The target is the anti-sigma F factor antagonist from Bacillota.

Target sequence: MDIATQIVGDILIVKLIGELDMHSVPGFRDKIIKVMDNNLLKHLVLNLKEVRFIDSSGLGAILGRYRYLNKKGGRVLLVGLKPQVAKIFKMAGILKIMKVYDSEKLAVQELDEGGLKNA

Starting nanobody, numbered sequentially like the target: QVQLVESGGGLVQAGGSLRLSCAASRSVSIIFMMGWYRQAPGKQRELVADIGEDGYTEYADSVKGRFTIARDNAKNTAYLQMNSLKPEDTAVYYCNALVLQGGLRELWGQGTQVTVSS

Modelled complex:
């Protein structure tokens, strides 16, 4: 699994390529936590367009970041899901709590507009 | 219906130890996260410790180094070892779990009182 990160304001954008499973979850989790804590980031955008497979460990890792960030007023937004992954997320109920956007730009835009609306 | 059964609270002297247990019924498909929140009188409920299916743990800053969370996936049970207890740890402790049971569900225990006397 390949991981690319980008920071926009207080947002971490993470692009994943490959599989998010019991073998790749530690690297995924450790990268996100290190970057977000070192830079005091609030929001997470997960680009899953290139994720071919996710198991229960992968779902748990995403849900763990969701719970952690929500406690601090942060959000987790998703970008793109392959059809098989979308089925899994829908069946697990993840799409009830995390919205999916067509692009990173749209997800970032949602976070910026939400902030302006509350300001 | 899935339930969380908590045990292990009580009264203890400052500097003492307690261990909390929280068990979920066998009917859950997956337990993604288990953990404890606490609420002292007049305060908001706060996270104490959380543990994922793969054993990854997160702690509130106020309890780091004193509390340890562990999980036995075969028994659907989490344990919170609380050492070096302080009067400010006095609260009702609520077990919490995020599970897959026909969909994503968040479960709460009934709460258990922990009282730390000086």
């Amino acid at each position: 699994m390949d991981i690319a990160t980008q920071i926009v304001g207080d947002i971490l954008i993470v692009k994943l390529i490959g599989e998010l499973d019991m073998h790749s979850v530690p690297g995924f989790r450790d990268k996100i936590i290190k970057v977000m804590d070192n830079n005091l980031l609030k929001h997470l955008v997960l680009n899953l367009k290139e994720v071919r497979f996710i198991d229960s460990s992968g779902l748990g890792a995403i849900l763990g970041r969701y719970r952690y960030l929500n406690k601090k007023g942060g959000r987790v937004l998703l970008v793109g899901l392959k059809p098989q992954v979308a089925k899994i997320f829908k069946m697990a109920g993840i799409l009830k709590i995390m919205k999916v956007y067509d692009s990173e730009k749209l997800a970032v835009q949602e976070l910026d507009e939400g902030g302006l609306k509350n300001a | 219906q899935v339930q969380l059964v908590e045990s292990g609270g009580g009264l203890v002297q400052a500097g003492g130890s307690l261990r909390l247990s929280c068990a979920a019924s066998r009917s859950v498909s997956i337990i993604f996260m288990m953990g404890w929140y606490r609420q002292a009188p007049g305060k908001q409920r706060e996270l104490v410790a959380d543990i994922g299916e793969d054993g990854y743990t997160e702690y509130a800053d106020s309890v780091k180094g004193r509390f340890t969370i562990a999980r036995d996936n075969a028994k659907n049970t989490a344990y919170l070892q609380m050492n070096s207890l302080k009067p400010e740890d006095t609260a009702v402790y609520y077990c919490n779990a995020l599970v897959l049971q026909g969909g994503l569900r968040e479960l709460w225990g009934q709460g258990t009182q922990v009282t730390v006397s000086s």

All structures and binding outcomes here are computational estimates, and none has been measured.

## Mutant 1: Gly103Trp

Gly103Trp, in the binder's CDR3, weakens the modelled interaction. Glycine only grazes the target's Met91 and Ala92, and tryptophan does little more, also brushing Gly93. Framework Leu47 loses contact with target Lys71. The ring finds no real packing, and the starting design remains the parent sequence.

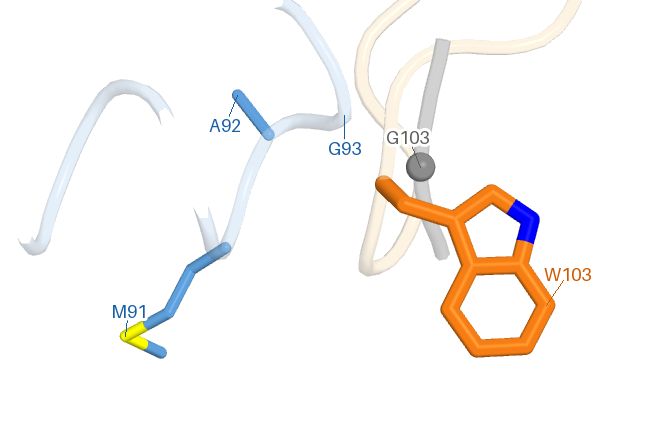
Gly103Trp beside Met91, Ala92 and Gly93, with the old side chain gray, the new one orange and target residues blue. Dashes in these pictures mark polar contacts in a single prediction; some don't hold up in repeat predictions, and the text doesn't count them.

## Mutant 2: Asp54Asn and Glu58Lys

With Asp54Asn and Glu58Lys in CDR2, predicted affinity falls sharply. The original acids form salt bridges with target Arg29 and Arg65, respectively, while the mutant has no reliable pose. Removing one charge and reversing the other probably suits these arginines poorly, though the effects cannot be separated.

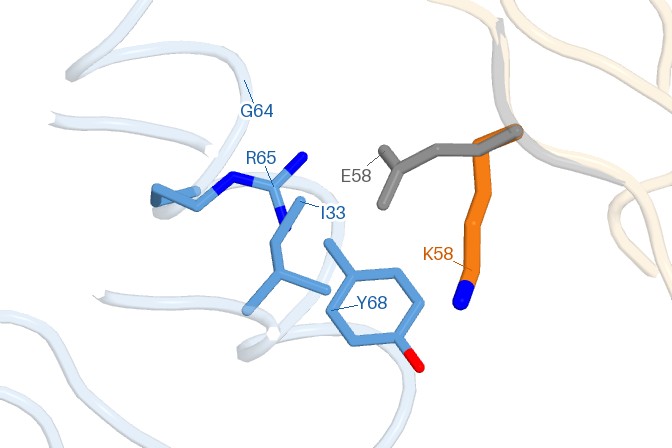
Glu58Lys, overlaid on the parent's pose, near target Arg65 and Tyr68.

## Mutant 3: Tyr56Asp

Tyr56Asp makes the modelled interaction much weaker. The CDR2 tyrosine packs against target Arg29 and Ile33, and with aspartate no dependable placement emerges. An acid might seem a good partner for arginine, but it probably cannot replace the ring's broad surface.

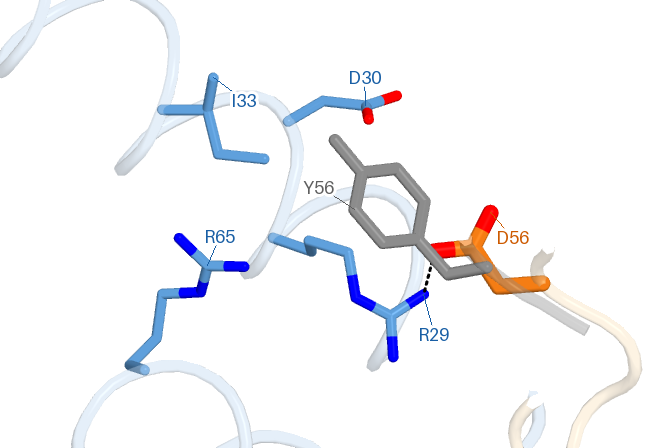
Tyr56Asp with target Arg29, Asp30, Ile33 and Arg65.

## Mutant 4: Tyr56Leu

Predicted affinity drops steeply with Tyr56Leu. Leucine is nonpolar, yet the tyrosine's fit against target Arg29 and Ile33 gives way to an uncertain pose. Hydrophobicity alone seems insufficient, perhaps because a flat ring lies better along an arginine.

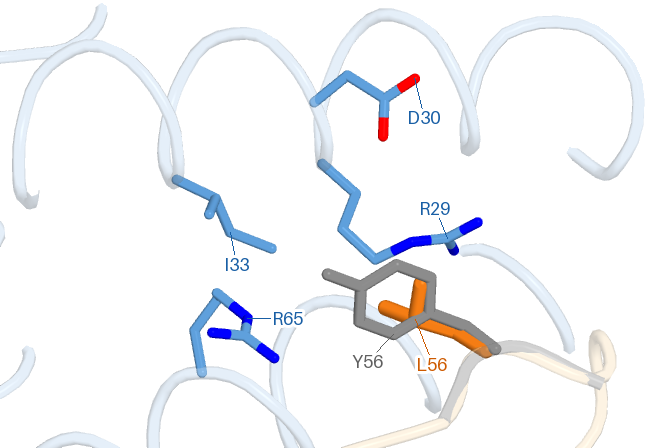
Tyr56Leu, overlaid on the parent's pose, near target Arg29 and Ile33.

## Mutant 5: Leu98Glu

Leu98Glu, in CDR3, greatly weakens the modelled interaction. Leucine rests against target Leu63, whereas the glutamate mutant cannot be placed with confidence. Burying a charge against that nonpolar side chain is probably costly, even with target Arg67 nearby.

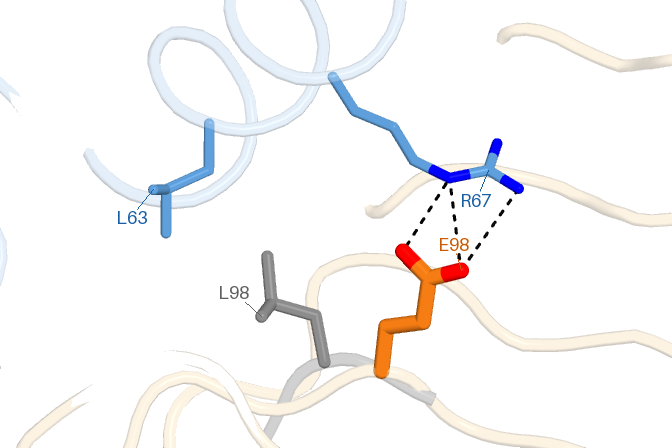
Leu98Glu with target Leu63 and Arg67.

## Mutant 6: Tyr56Gln and Leu100Ile

Combining Tyr56Gln with Leu100Ile brings a large fall in predicted affinity. In the parent sequence, Tyr56 covers target Arg29 and Ile33 while CDR3's Leu100 meets target Ala92; the mutant's pose is unresolved. Losing the ring would fit the earlier results, but isoleucine may also contribute.

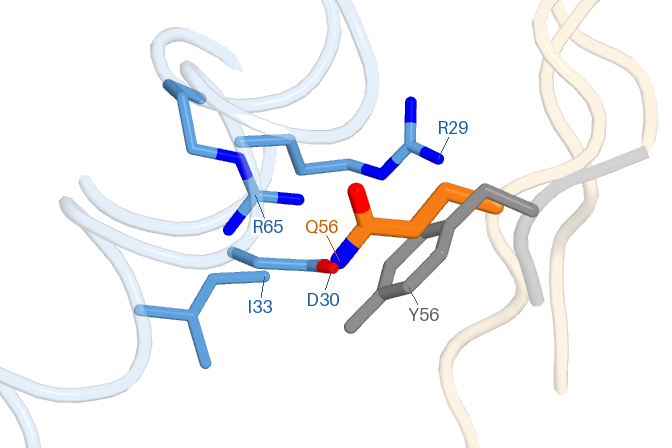
Tyr56Gln, overlaid on the parent's pose, near target Arg29 and Ile33.

## Mutant 7: Tyr56Trp

Tyr56Trp leaves predicted affinity essentially unchanged. Tryptophan keeps the packing against target Arg29 and Ile33 and also reaches Arg65. This suggests that the site needs an aromatic face but gains little from a larger one. The parent sequence keeps tyrosine.

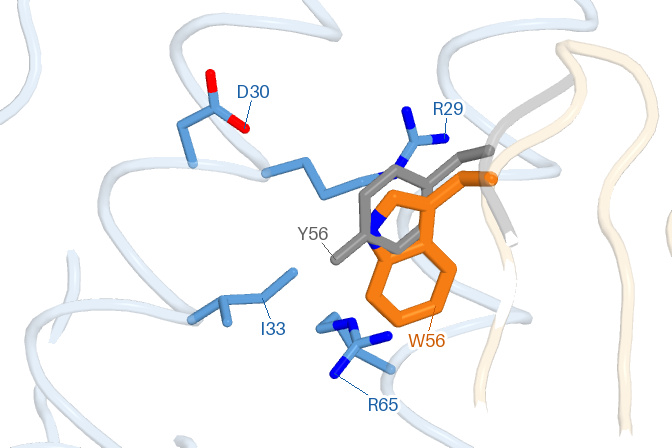
Tyr56Trp with target Arg29, Ile33 and Arg65.

## Mutant 8: Phe32Lys and Asp50Tyr

The modelled interaction becomes far weaker with Phe32Lys in CDR1 and Asp50Tyr in CDR2. Phe32 lies across target Leu59, Gly60 and Leu63, while Asp50 only skims target Arg67. The mutant has no trustworthy pose. Lysine seems ill suited to that nonpolar helix face, although the bulky tyrosine could also interfere.

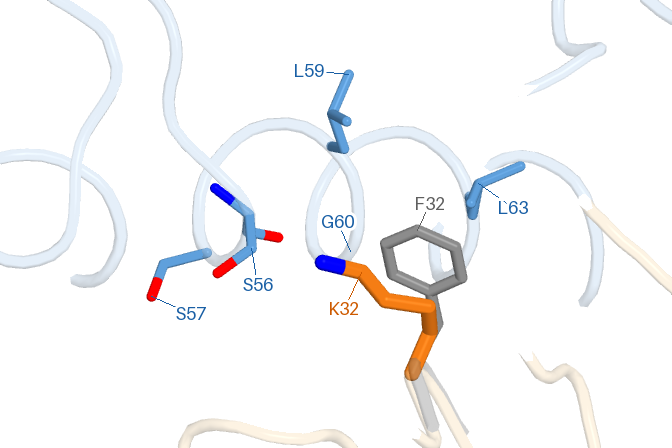
Phe32Lys, overlaid on the parent's pose, near target Leu59, Gly60 and Leu63.

## Mutant 9: Met33Phe and Leu104Ala

Met33Phe in CDR1 and Leu104Ala in CDR3 together lower predicted affinity greatly. Met33 lightly touches target Arg67, and Leu104 packs against target Leu63 while its backbone hydrogen-bonds to that of Ala92. No convincing pose remains. Alanine may leave a gap, phenylalanine may crowd the interface, or both. The starting design is still the parent sequence.

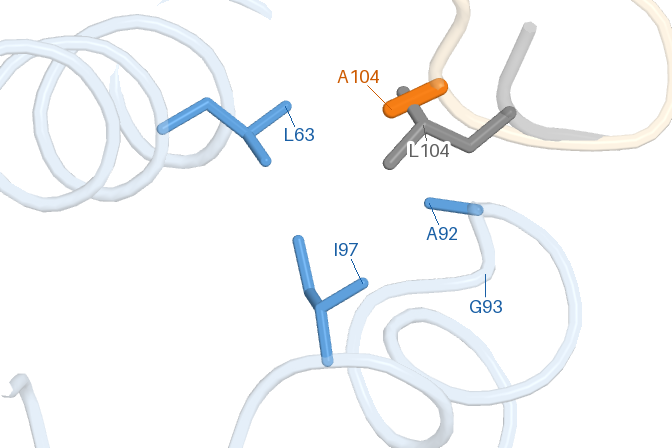
Leu104Ala with target Leu63, Ala92, Gly93 and Ile97.

## Mutant 10: Glu53Ile

With Glu53Ile, in CDR2, predicted affinity rises sharply. Glutamate hydrogen-bonds to target Ser56, and isoleucine packs against it instead. Binder Asp54 gains contact with target Val25, while Phe32 loses target Gly60 and Leu47 loses target Lys71. A single hydrogen bond may not have repaid the cost of stripping water from the charge. This mutant becomes the parent sequence.

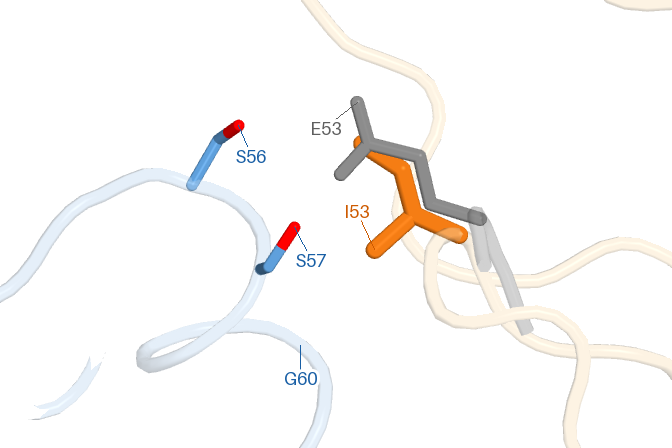
Glu53Ile with target Ser56, Ser57 and Gly60.

## Mutant 11: Gly52Glu

Gly52Glu, next door in CDR2, strengthens the modelled interaction. Glycine has no consistent target contact, but glutamate forms salt bridges with target Arg29 and Arg65. Binder Phe32 regains target Gly60 and Leu104 reaches target Ile97, while Asp54 leaves target Val25. Unlike the acid at position 53, this one has oppositely charged partners, which likely explains the gain. The mutation is carried forward.

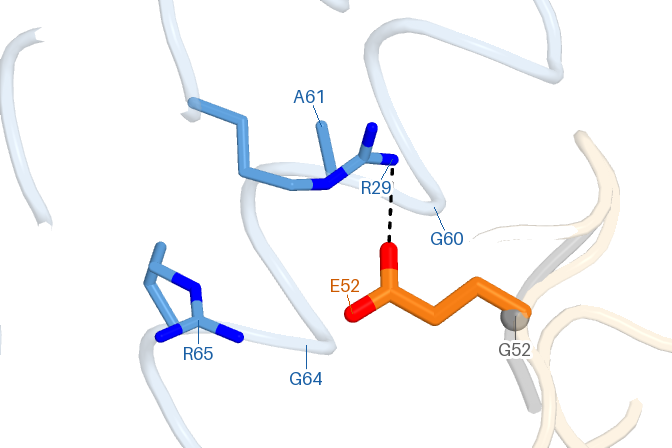
Gly52Glu with target Arg29, Gly60, Ala61, Gly64 and Arg65.

## Mutant 12: Met33Ile and Leu100Gln

Predicted affinity rises when Met33Ile is paired with Leu100Gln. Met33 by now packs against target Gly64 and Arg67, whereas isoleucine only brushes those residues and Leu63. Glutamine meets target Ala92 just as leucine does. These contacts do not explain the gain, and neither mutation can be credited alone. Both join the parent sequence.

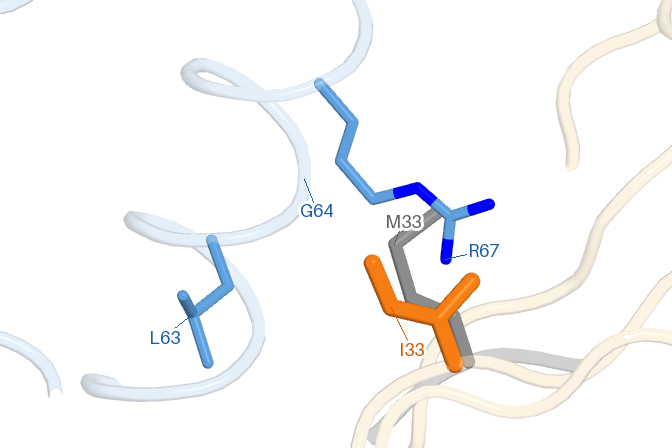
Met33Ile with target Leu63, Gly64 and Arg67.

## Mutant 13: Asp54Tyr

Asp54Tyr weakens the modelled interaction considerably. Aspartate's salt bridge with target Arg29 is exchanged for tyrosine packing against target Ser57. Binder Glu52 also loses its bridge to target Arg65, and Leu104 its backbone hydrogen bond to target Ala92. The ring appears to cost a useful charge pair and unsettle the wider interface, so aspartate stays.

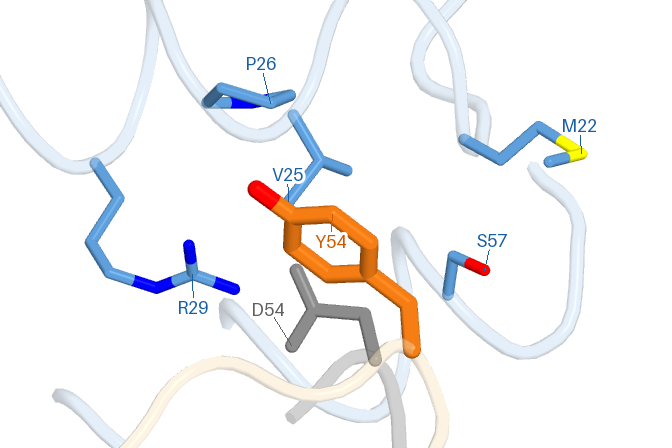
Asp54Tyr with target Val25, Arg29 and Ser57.

## Mutant 14: Glu106Gln

Predicted affinity holds about steady with Glu106Gln in CDR3. Glutamate forms a salt bridge with target Arg67, which glutamine hardly reaches. The bridge evidently adds little, perhaps because other binder residues also engage that arginine. The parent sequence is unchanged.

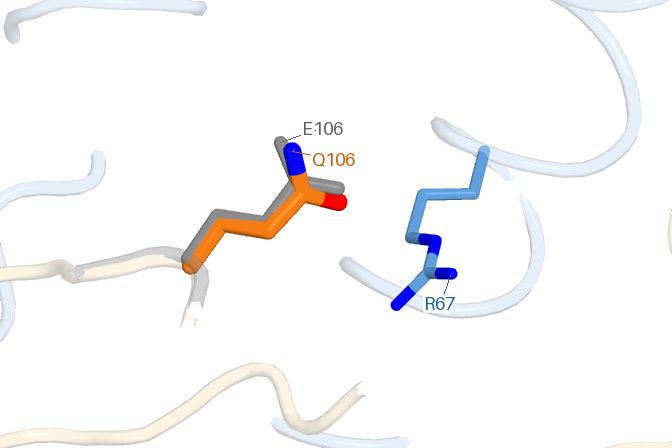
Glu106Gln beside target Arg67.

## Mutant 15: Tyr56Glu and Leu104Lys

Tyr56Glu with Leu104Lys sends predicted affinity far lower. Tyr56 normally covers target Arg29 and Ile33, while Leu104 nestles against target Leu63, Gly93 and Ile97. With charges at both packing sites, the binder has no reliable placement. Either mutation could plausibly be responsible.

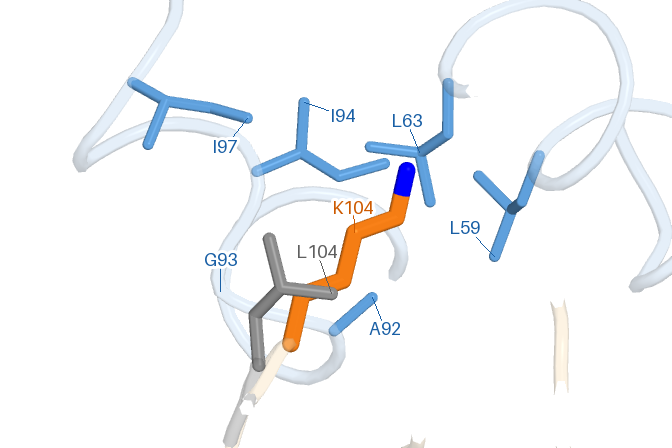
Leu104Lys, overlaid on the parent's pose, near target Leu63, Ala92, Gly93 and Ile97.

## Mutant 16: Tyr56Trp and Leu104Pro

The modelled interaction is much weaker with Tyr56Trp and Leu104Pro. Both new side chains pack against the same target residues as before, but position 104 loses its backbone hydrogen bond to target Ala92. Binder Tyr37 loses a hydrogen bond to target Arg67, and Glu52 its bridge to target Arg65. New contacts do not compensate: binder Asp50, Ile53 and Gln100 engage target Arg67, Ser57 and the Ala92 backbone, respectively.

Tyr56Trp alone made little difference in an earlier parent sequence, so proline, which lacks a backbone NH and restricts the loop, is the likelier cause. Neither mutation is kept.

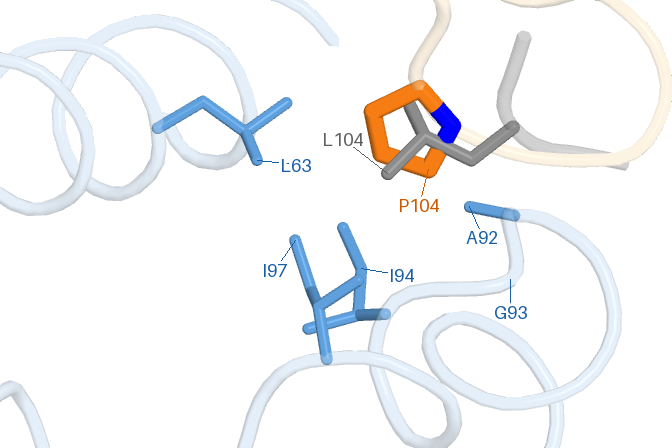
Leu104Pro with target Leu63, Ala92, Gly93 and Ile97.

## What the predictions favor

The best design is mutant 12, which carries Met33Ile, Gly52Glu, Glu53Ile and Leu100Gln. Its pose is confidently modelled, and its predicted affinity is far above that of the starting nanobody.

Its sequence is: QVQLVESGGGLVQAGGSLRLSCAASRSVSIIFIMGWYRQAPGKQRELVADIEIDGYTEYADSVKGRFTIARDNAKNTAYLQMNSLKPEDTAVYYCNALVQQGGLRELWGQGTQVTVSS

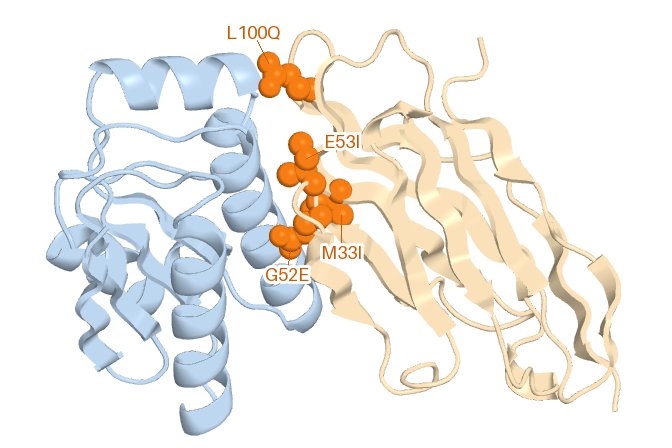
The whole final complex, with the target pale blue, the binder pale orange and side chains that differ from the start as orange spheres.

The predictions favor nonpolar cover for the target surface around Leu59, Leu63 and Ile97, supplied by binder Phe32, Leu98 and Leu104. Position 104 also appears to need a backbone that can hydrogen-bond to target Ala92. Against target Ser56, isoleucine at binder position 53 is much preferred to glutamate.

Around target Arg29 and Arg65, the predictions favor acids at binder positions 52 and 54, together with tyrosine or tryptophan at 56 lying against target Arg29 and Ile33. Target Arg67 takes hydrogen bonds from binder Tyr37 and Asn96, neither varied here, while its salt bridge with Glu106 seems dispensable.

The changes to avoid, by these predictions, are a nonaromatic residue at 56, a charge at 98, tyrosine at 54 and tryptophan at 103. Lysine at 32 or 58, and alanine, lysine or proline at 104, also look unfavorable, though each was tried only alongside another mutation.